Mutating a nanobody against a pyridoxamine 5'-phosphate oxidase-like protein

The surface this nanobody covers, on the pyridoxamine 5'-phosphate oxidase-like protein of Modestobacter roseus, includes a helix bearing arginines and a tryptophan, neighbouring strands and a short loop. Every structure and outcome here comes from computational prediction of the interface, not from measurement.

Target sequence: MSPTGAGREPEALRAPECLRLLGTRDVGRIAFTAGALPVLQPVSYLLSGQELLVPVDARSELADAARAAVLALQVDDVDADGRTGWDVTVLGPSRLVHDPDQVARLDRWGVRPWFPATRHCYVMLRAATLSGRRLRTGPAPRPSTGTTSVPIWAR

Starting binder: EVQLLESGGGLVQPGGSLRLSCAASGRTSGILIMAWFRQAPGKERELVSEIMSAGYTYYADSVKGRFTISRDNSKNTLYLQMNSLKPEDTAVYYCNAFVSRDDGSSDYWGQGTLVTVSS

Residues are numbered sequentially along each chain, without an antibody scheme. Each trial mutates the reference, the best design so far.

1. Q: Is the S105I variant a stronger binder than the starting design?
A: Yes, it is predicted to be stronger, and becomes the reference. In CDR3, serine only grazes target V97 and Q102. Isoleucine packs against both, and its backbone hydrogen-bonds to Q102. The larger nonpolar side chain probably fills unused space.

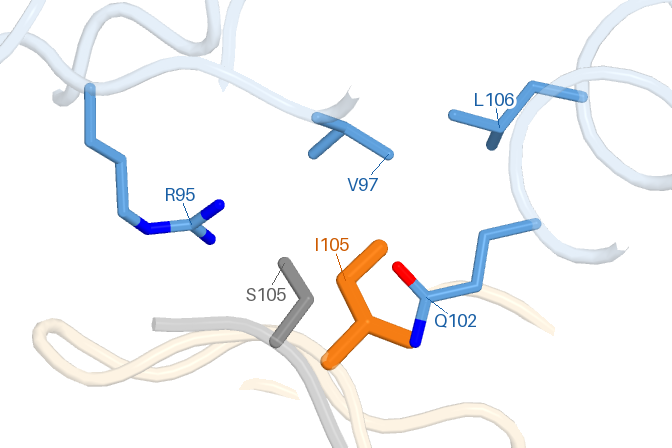
S105I beside target V97 and Q102, with the old side chain gray, the new one orange and target residues blue. In every panel, a dashed line is a polar contact in that particular model; the discussion ignores those that don't recur across predictions.

2. Q: How does E50M/A54I/D102N affect binding?
A: Very unfavourably, by prediction. In the reference, CDR2's E50 forms salt bridges with target R105 and R108, and CDR3's D102 with target R126, while A54 contributes little. The variant cannot be placed reliably, but neutralising acids that face arginines is a plausible cause.

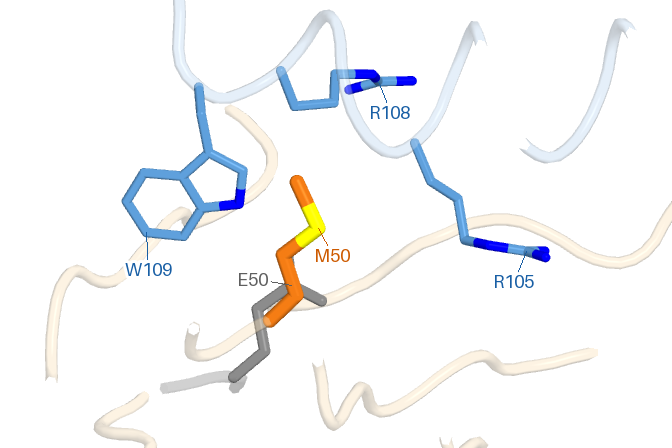
E50M with target R105, R108 and W109.

3. Q: What does A35L/T57V/F98Y do to complex formation?
A: It is predicted to be strongly disfavoured. Binder A35 (CDR1) and T57 (CDR2) hardly reach the target, whereas F98 (CDR3) rests against target Q102, R105 and L106. Added bulk at 35 or 98 may crowd that helix, though no dependable pose emerges to show it.

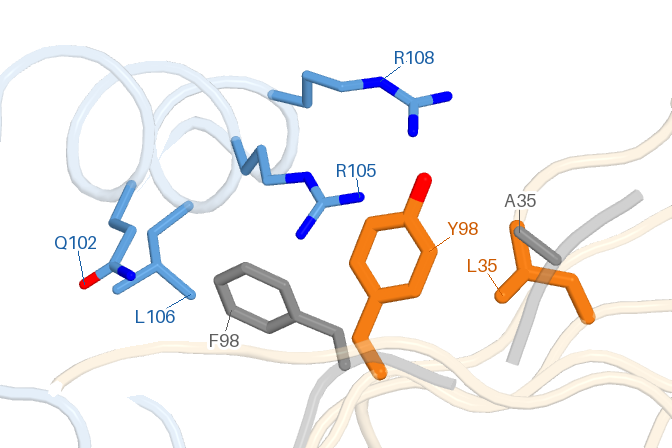
F98Y and A35L near target Q102, R105, L106 and R108.

4. Q: Is this binder improved by S53N/R101W/G104E?
A: It appears not; predicted binding worsens. In CDR2, asparagine loses serine's hydrogen bonds to target S48 and the G49 backbone, perhaps because it fits the loop poorly. In CDR3, W101 keeps the backbone bond to target R95, and E104 gains no salt bridge there.

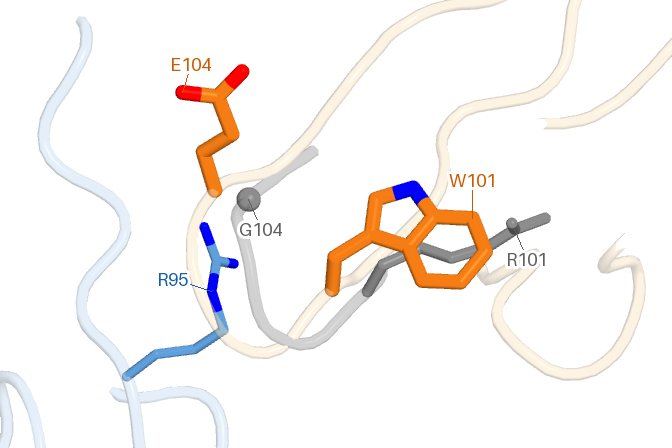
R101W and G104E beside target R95.

5. Q: Does S53L strengthen the binder's hold?
A: No, modelled binding gets weaker. Leucine leans on target G49 but gives up the hydrogen bonds to S48 and G49, and binder L32 and I33 lose some packing. This spot seems to suit serine better than a larger side chain.

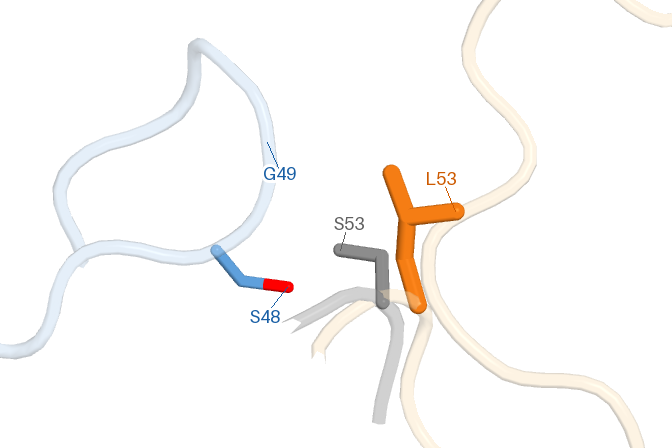
S53L beside target S48 and G49.

6. Q: Is A54Q/Y58N/R101T harmful or helpful to the complex?
A: Helpful, by prediction, and all three mutations enter the reference. Reaching further than alanine, Q54 packs against target L47 and S48 and hydrogen-bonds to the G49 backbone, while binder S53 loses its side-chain bonds. N58 replaces tyrosine's packing on target R108 with a bond to its backbone, and meets W109. T101 keeps the backbone bond to target R95. The new CDR2 amides may explain the gain, but neither is tested alone.

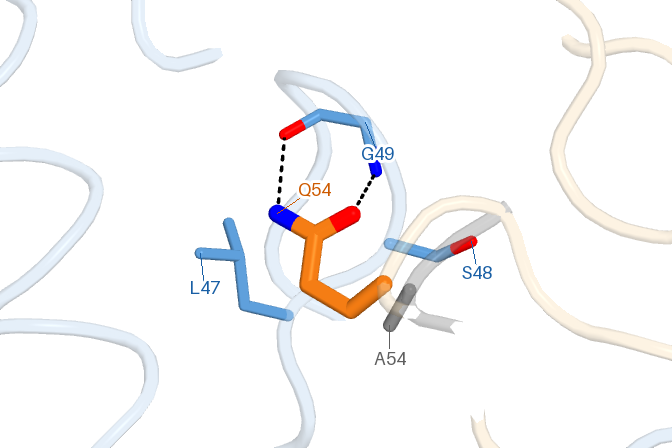
A54Q with target L47, S48 and G49.

7. Q: Is the L32T variant a stronger binder than the reference?
A: No, it is predicted to be weaker. This CDR1 position keeps its backbone bond to target S48 but packs against M124 instead of E51, and binder I33 loses its packing on target R105. Leucine's longer side chain may seat the loop better.

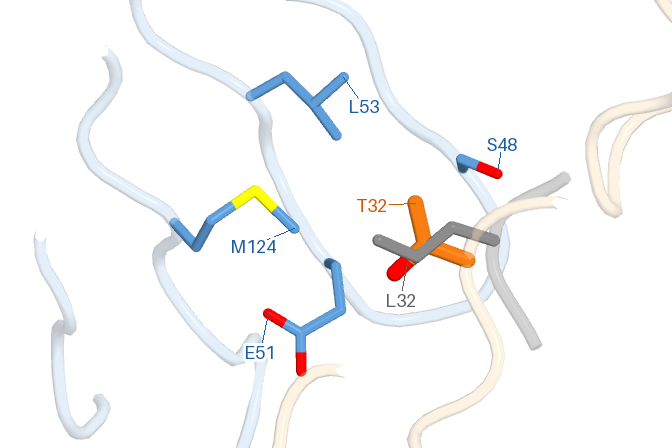
L32T among target S48, E51, L53 and M124.

8. Q: What is the effect of M52P/S53G/D107N on binding?
A: Unfavourable: computed binding suffers greatly. In CDR2, methionine spans target L46, S48 and W109, while proline keeps only W109. G53 retains a backbone bond to target S48 but loses its packing. In CDR3, N107 reduces a salt bridge with target R105 to a hydrogen bond. Lost packing, lost charge and altered loop flexibility could all contribute.

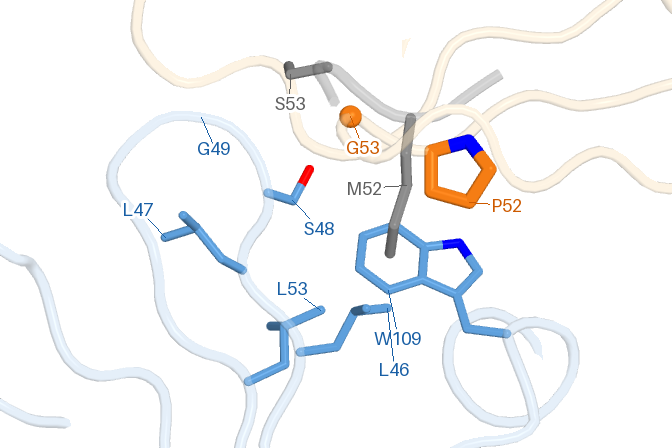
M52P and S53G near target L46, S48 and W109.

9. Q: What does T57M do to complex formation?
A: It is predicted to leave it essentially unaffected, so the reference stands. Threonine and methionine alike only brush target W109, suggesting that this CDR2 side chain does little at the interface.

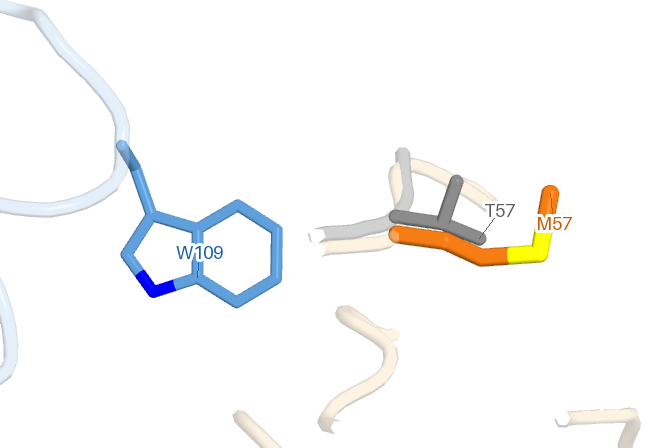
T57M near target W109.

10. Q: Is this binder improved by Y56R/F98V/I105V?
A: It appears not; predicted binding worsens sharply. In CDR2, R56 preserves tyrosine's packing and adds a bond to the backbone of target W109. In CDR3, however, V98 loses packing against target Q102 and L106, and V105 against V97 and M124. The valines are probably too short to cover this patch.

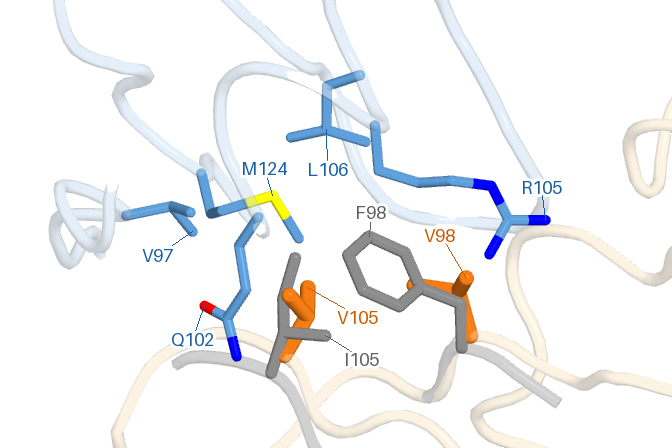
I105V and F98V with target V97, Q102, R105, L106 and M124.

11. Q: Does L32N/Q54D/T101D strengthen the binder's hold?
A: No, modelled binding gets much weaker. N32 adds a bond to the backbone of target S48, and D101 keeps its backbone bond to target R95. The shorter D54 loses glutamine's grip on target L47, S48 and G49, and binder E50 loses its salt bridge to target R108. These losses may outweigh the new bond.

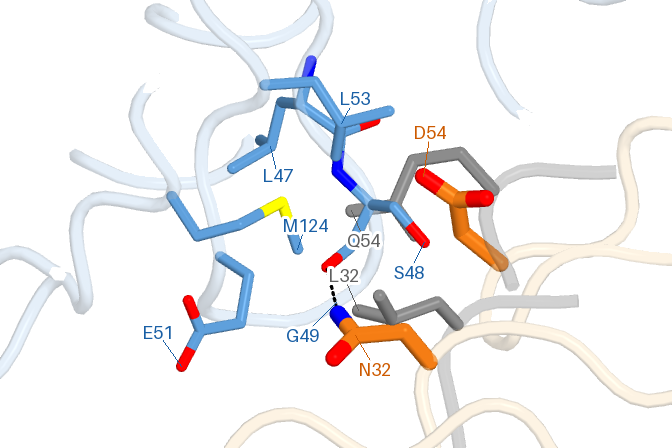
L32N and Q54D beside target L47, S48, G49 and E51.

12. Q: Is I33Y/Y56E/S100D harmful or helpful to the complex?
A: Very harmful, by prediction. In CDR3, serine hydrogen-bonds to target E51; aspartate puts a like charge beside it, probably a penalty despite a new salt bridge to target R95. E56 loses tyrosine's packing on target L46 and W109. In CDR1, Y33 gains hydrogen bonds to target R105 and R108, but binder E50 loses its bridge to R105.

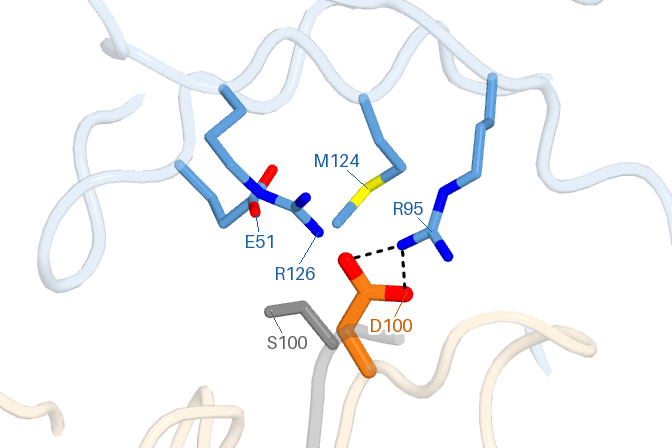
S100D among target E51, R95, M124 and R126.

13. Q: Is the A35Y/E50L/S53A variant a stronger binder than the reference?
A: No, it is predicted to be far weaker. No trustworthy pose results, so the new contacts are unknown. Leucine cannot replace E50's salt bridges to target R105 and R108, tyrosine may crowd the space near R105, and A53 lacks serine's hydroxyl beside target S48.

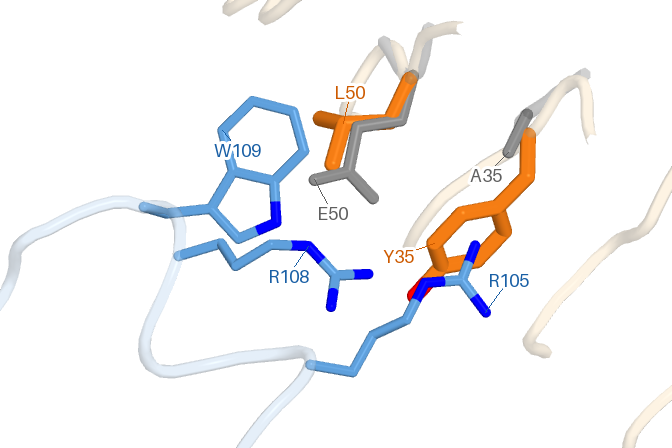
E50L and A35Y, laid onto the earlier design's pose, with target R105, R108 and W109.

14. Q: How does M52L/S106A/D107E affect binding?
A: Favourably: predicted binding improves, and this becomes the reference. L52 keeps methionine's packing on target S48 and W109, though not L46. In CDR3, position 106 still makes no lasting contact, and E107 preserves the salt bridge to target R105. Binder T101 gains a backbone bond to target R126, while binder I33 and Y56 lose packing. These contacts do not clearly explain the gain.

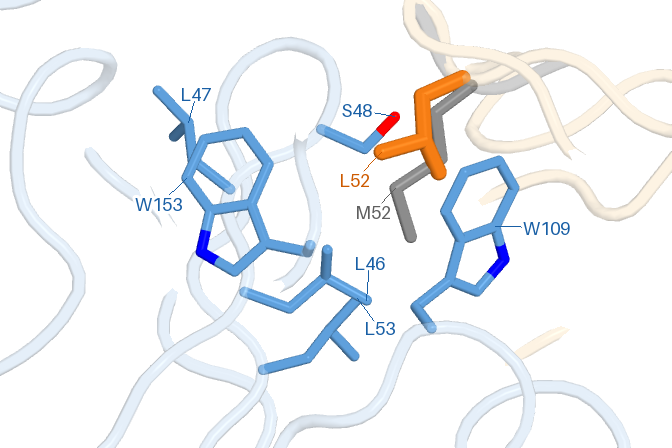
M52L with target L46, S48, L53 and W109.

15. Q: What does G104A do to complex formation?
A: It is predicted to be disfavoured. This CDR3 glycine only skims target R95 and M124, whereas alanine makes a backbone bond to R95, and binder S100 gains hydrogen bonds too. The contacts do not explain the decline; perhaps the loop needs glycine's flexibility.

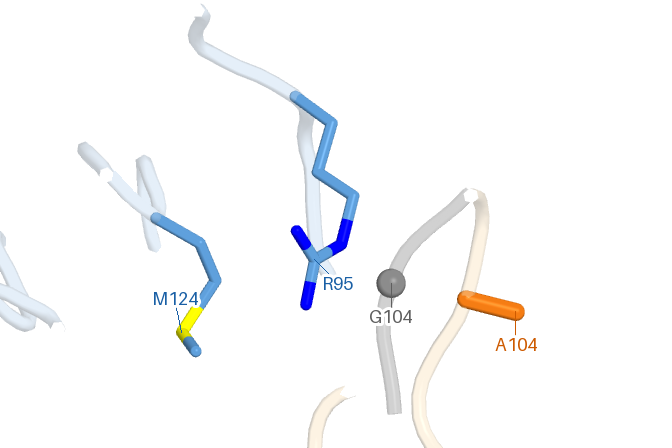
G104A near target R95 and M124.

16. Q: Is this binder improved by I33T/S53R/T57E?
A: It appears not; predicted binding worsens greatly, and the binder sits differently. T33 bonds to the backbone of target R108, where isoleucine only grazed the helix. R53 loses the backbone bond to target S48 and lies loosely near D26, while E57 has no stable partner. The long arginine may dislodge CDR2, though it is not tested alone.

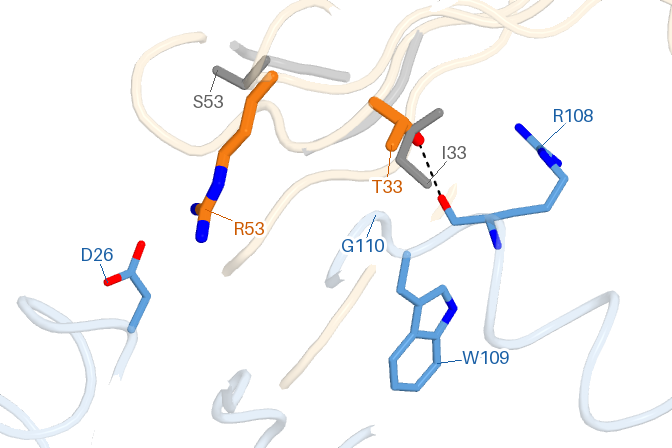
I33T and S53R, with the old binder laid onto the new pose, near target D26, R108 and W109.

17. Q: Does E50D/L52W/N58A strengthen the binder's hold?
A: No, modelled binding gets much weaker. W52 adds packing on target L46, L53 and L106. But D50 keeps only the bridge to target R108, losing R105 and W109, and A58 gives up asparagine's bond to target R108 and packing on W109. Extra bulk apparently cannot make up for the lost reach.

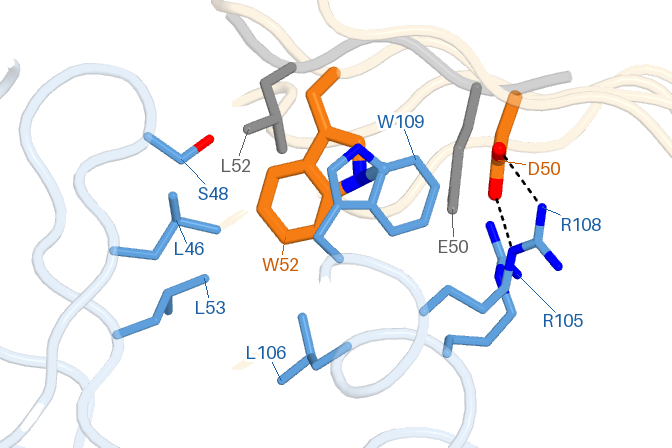
L52W and E50D among target L46, L53, R105, R108 and W109.

The best design carries M52L/A54Q/Y58N/R101T/S105I/S106A/D107E. It is predicted to bind far better than the start, with a confidently modelled interface.

Final sequence: EVQLLESGGGLVQPGGSLRLSCAASGRTSGILIMAWFRQAPGKERELVSEILSQGYTNYADSVKGRFTISRDNSKNTLYLQMNSLKPEDTAVYYCNAFVSTDDGIAEYWGQGTLVTVSS

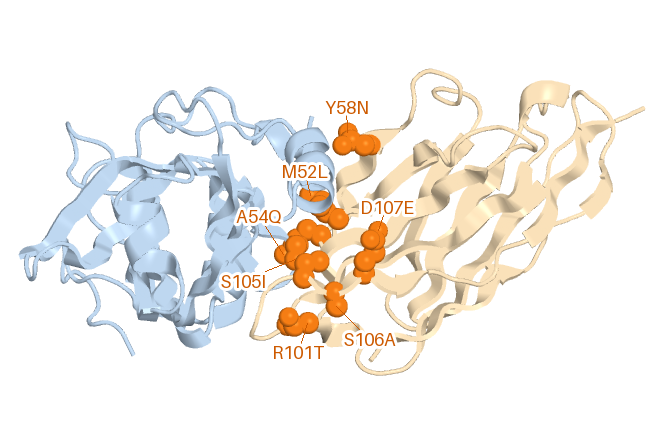
The final complex, with the target pale blue, the binder pale orange and side chains that differ from the start as orange spheres.

What, then, does this target want? The predictions favour acids facing its arginines: binder E50 against target R105 and R108, E107 against R105, and D102 against R126. They favour substantial nonpolar side chains at binder L32, L52, F98 and I105, with single mutations supporting 32 and 105. They also favour serine at binder 53 and amides at 54 and 58 that reach the target's backbone, though the amides are only tested alongside other mutations.

The predictions discourage enlarging binder S53 or G104. On the less direct evidence of combined mutations, they also discourage neutralising or shortening E50, adding bulk at 35, shrinking 98 and 105, and placing an acid beside target E51.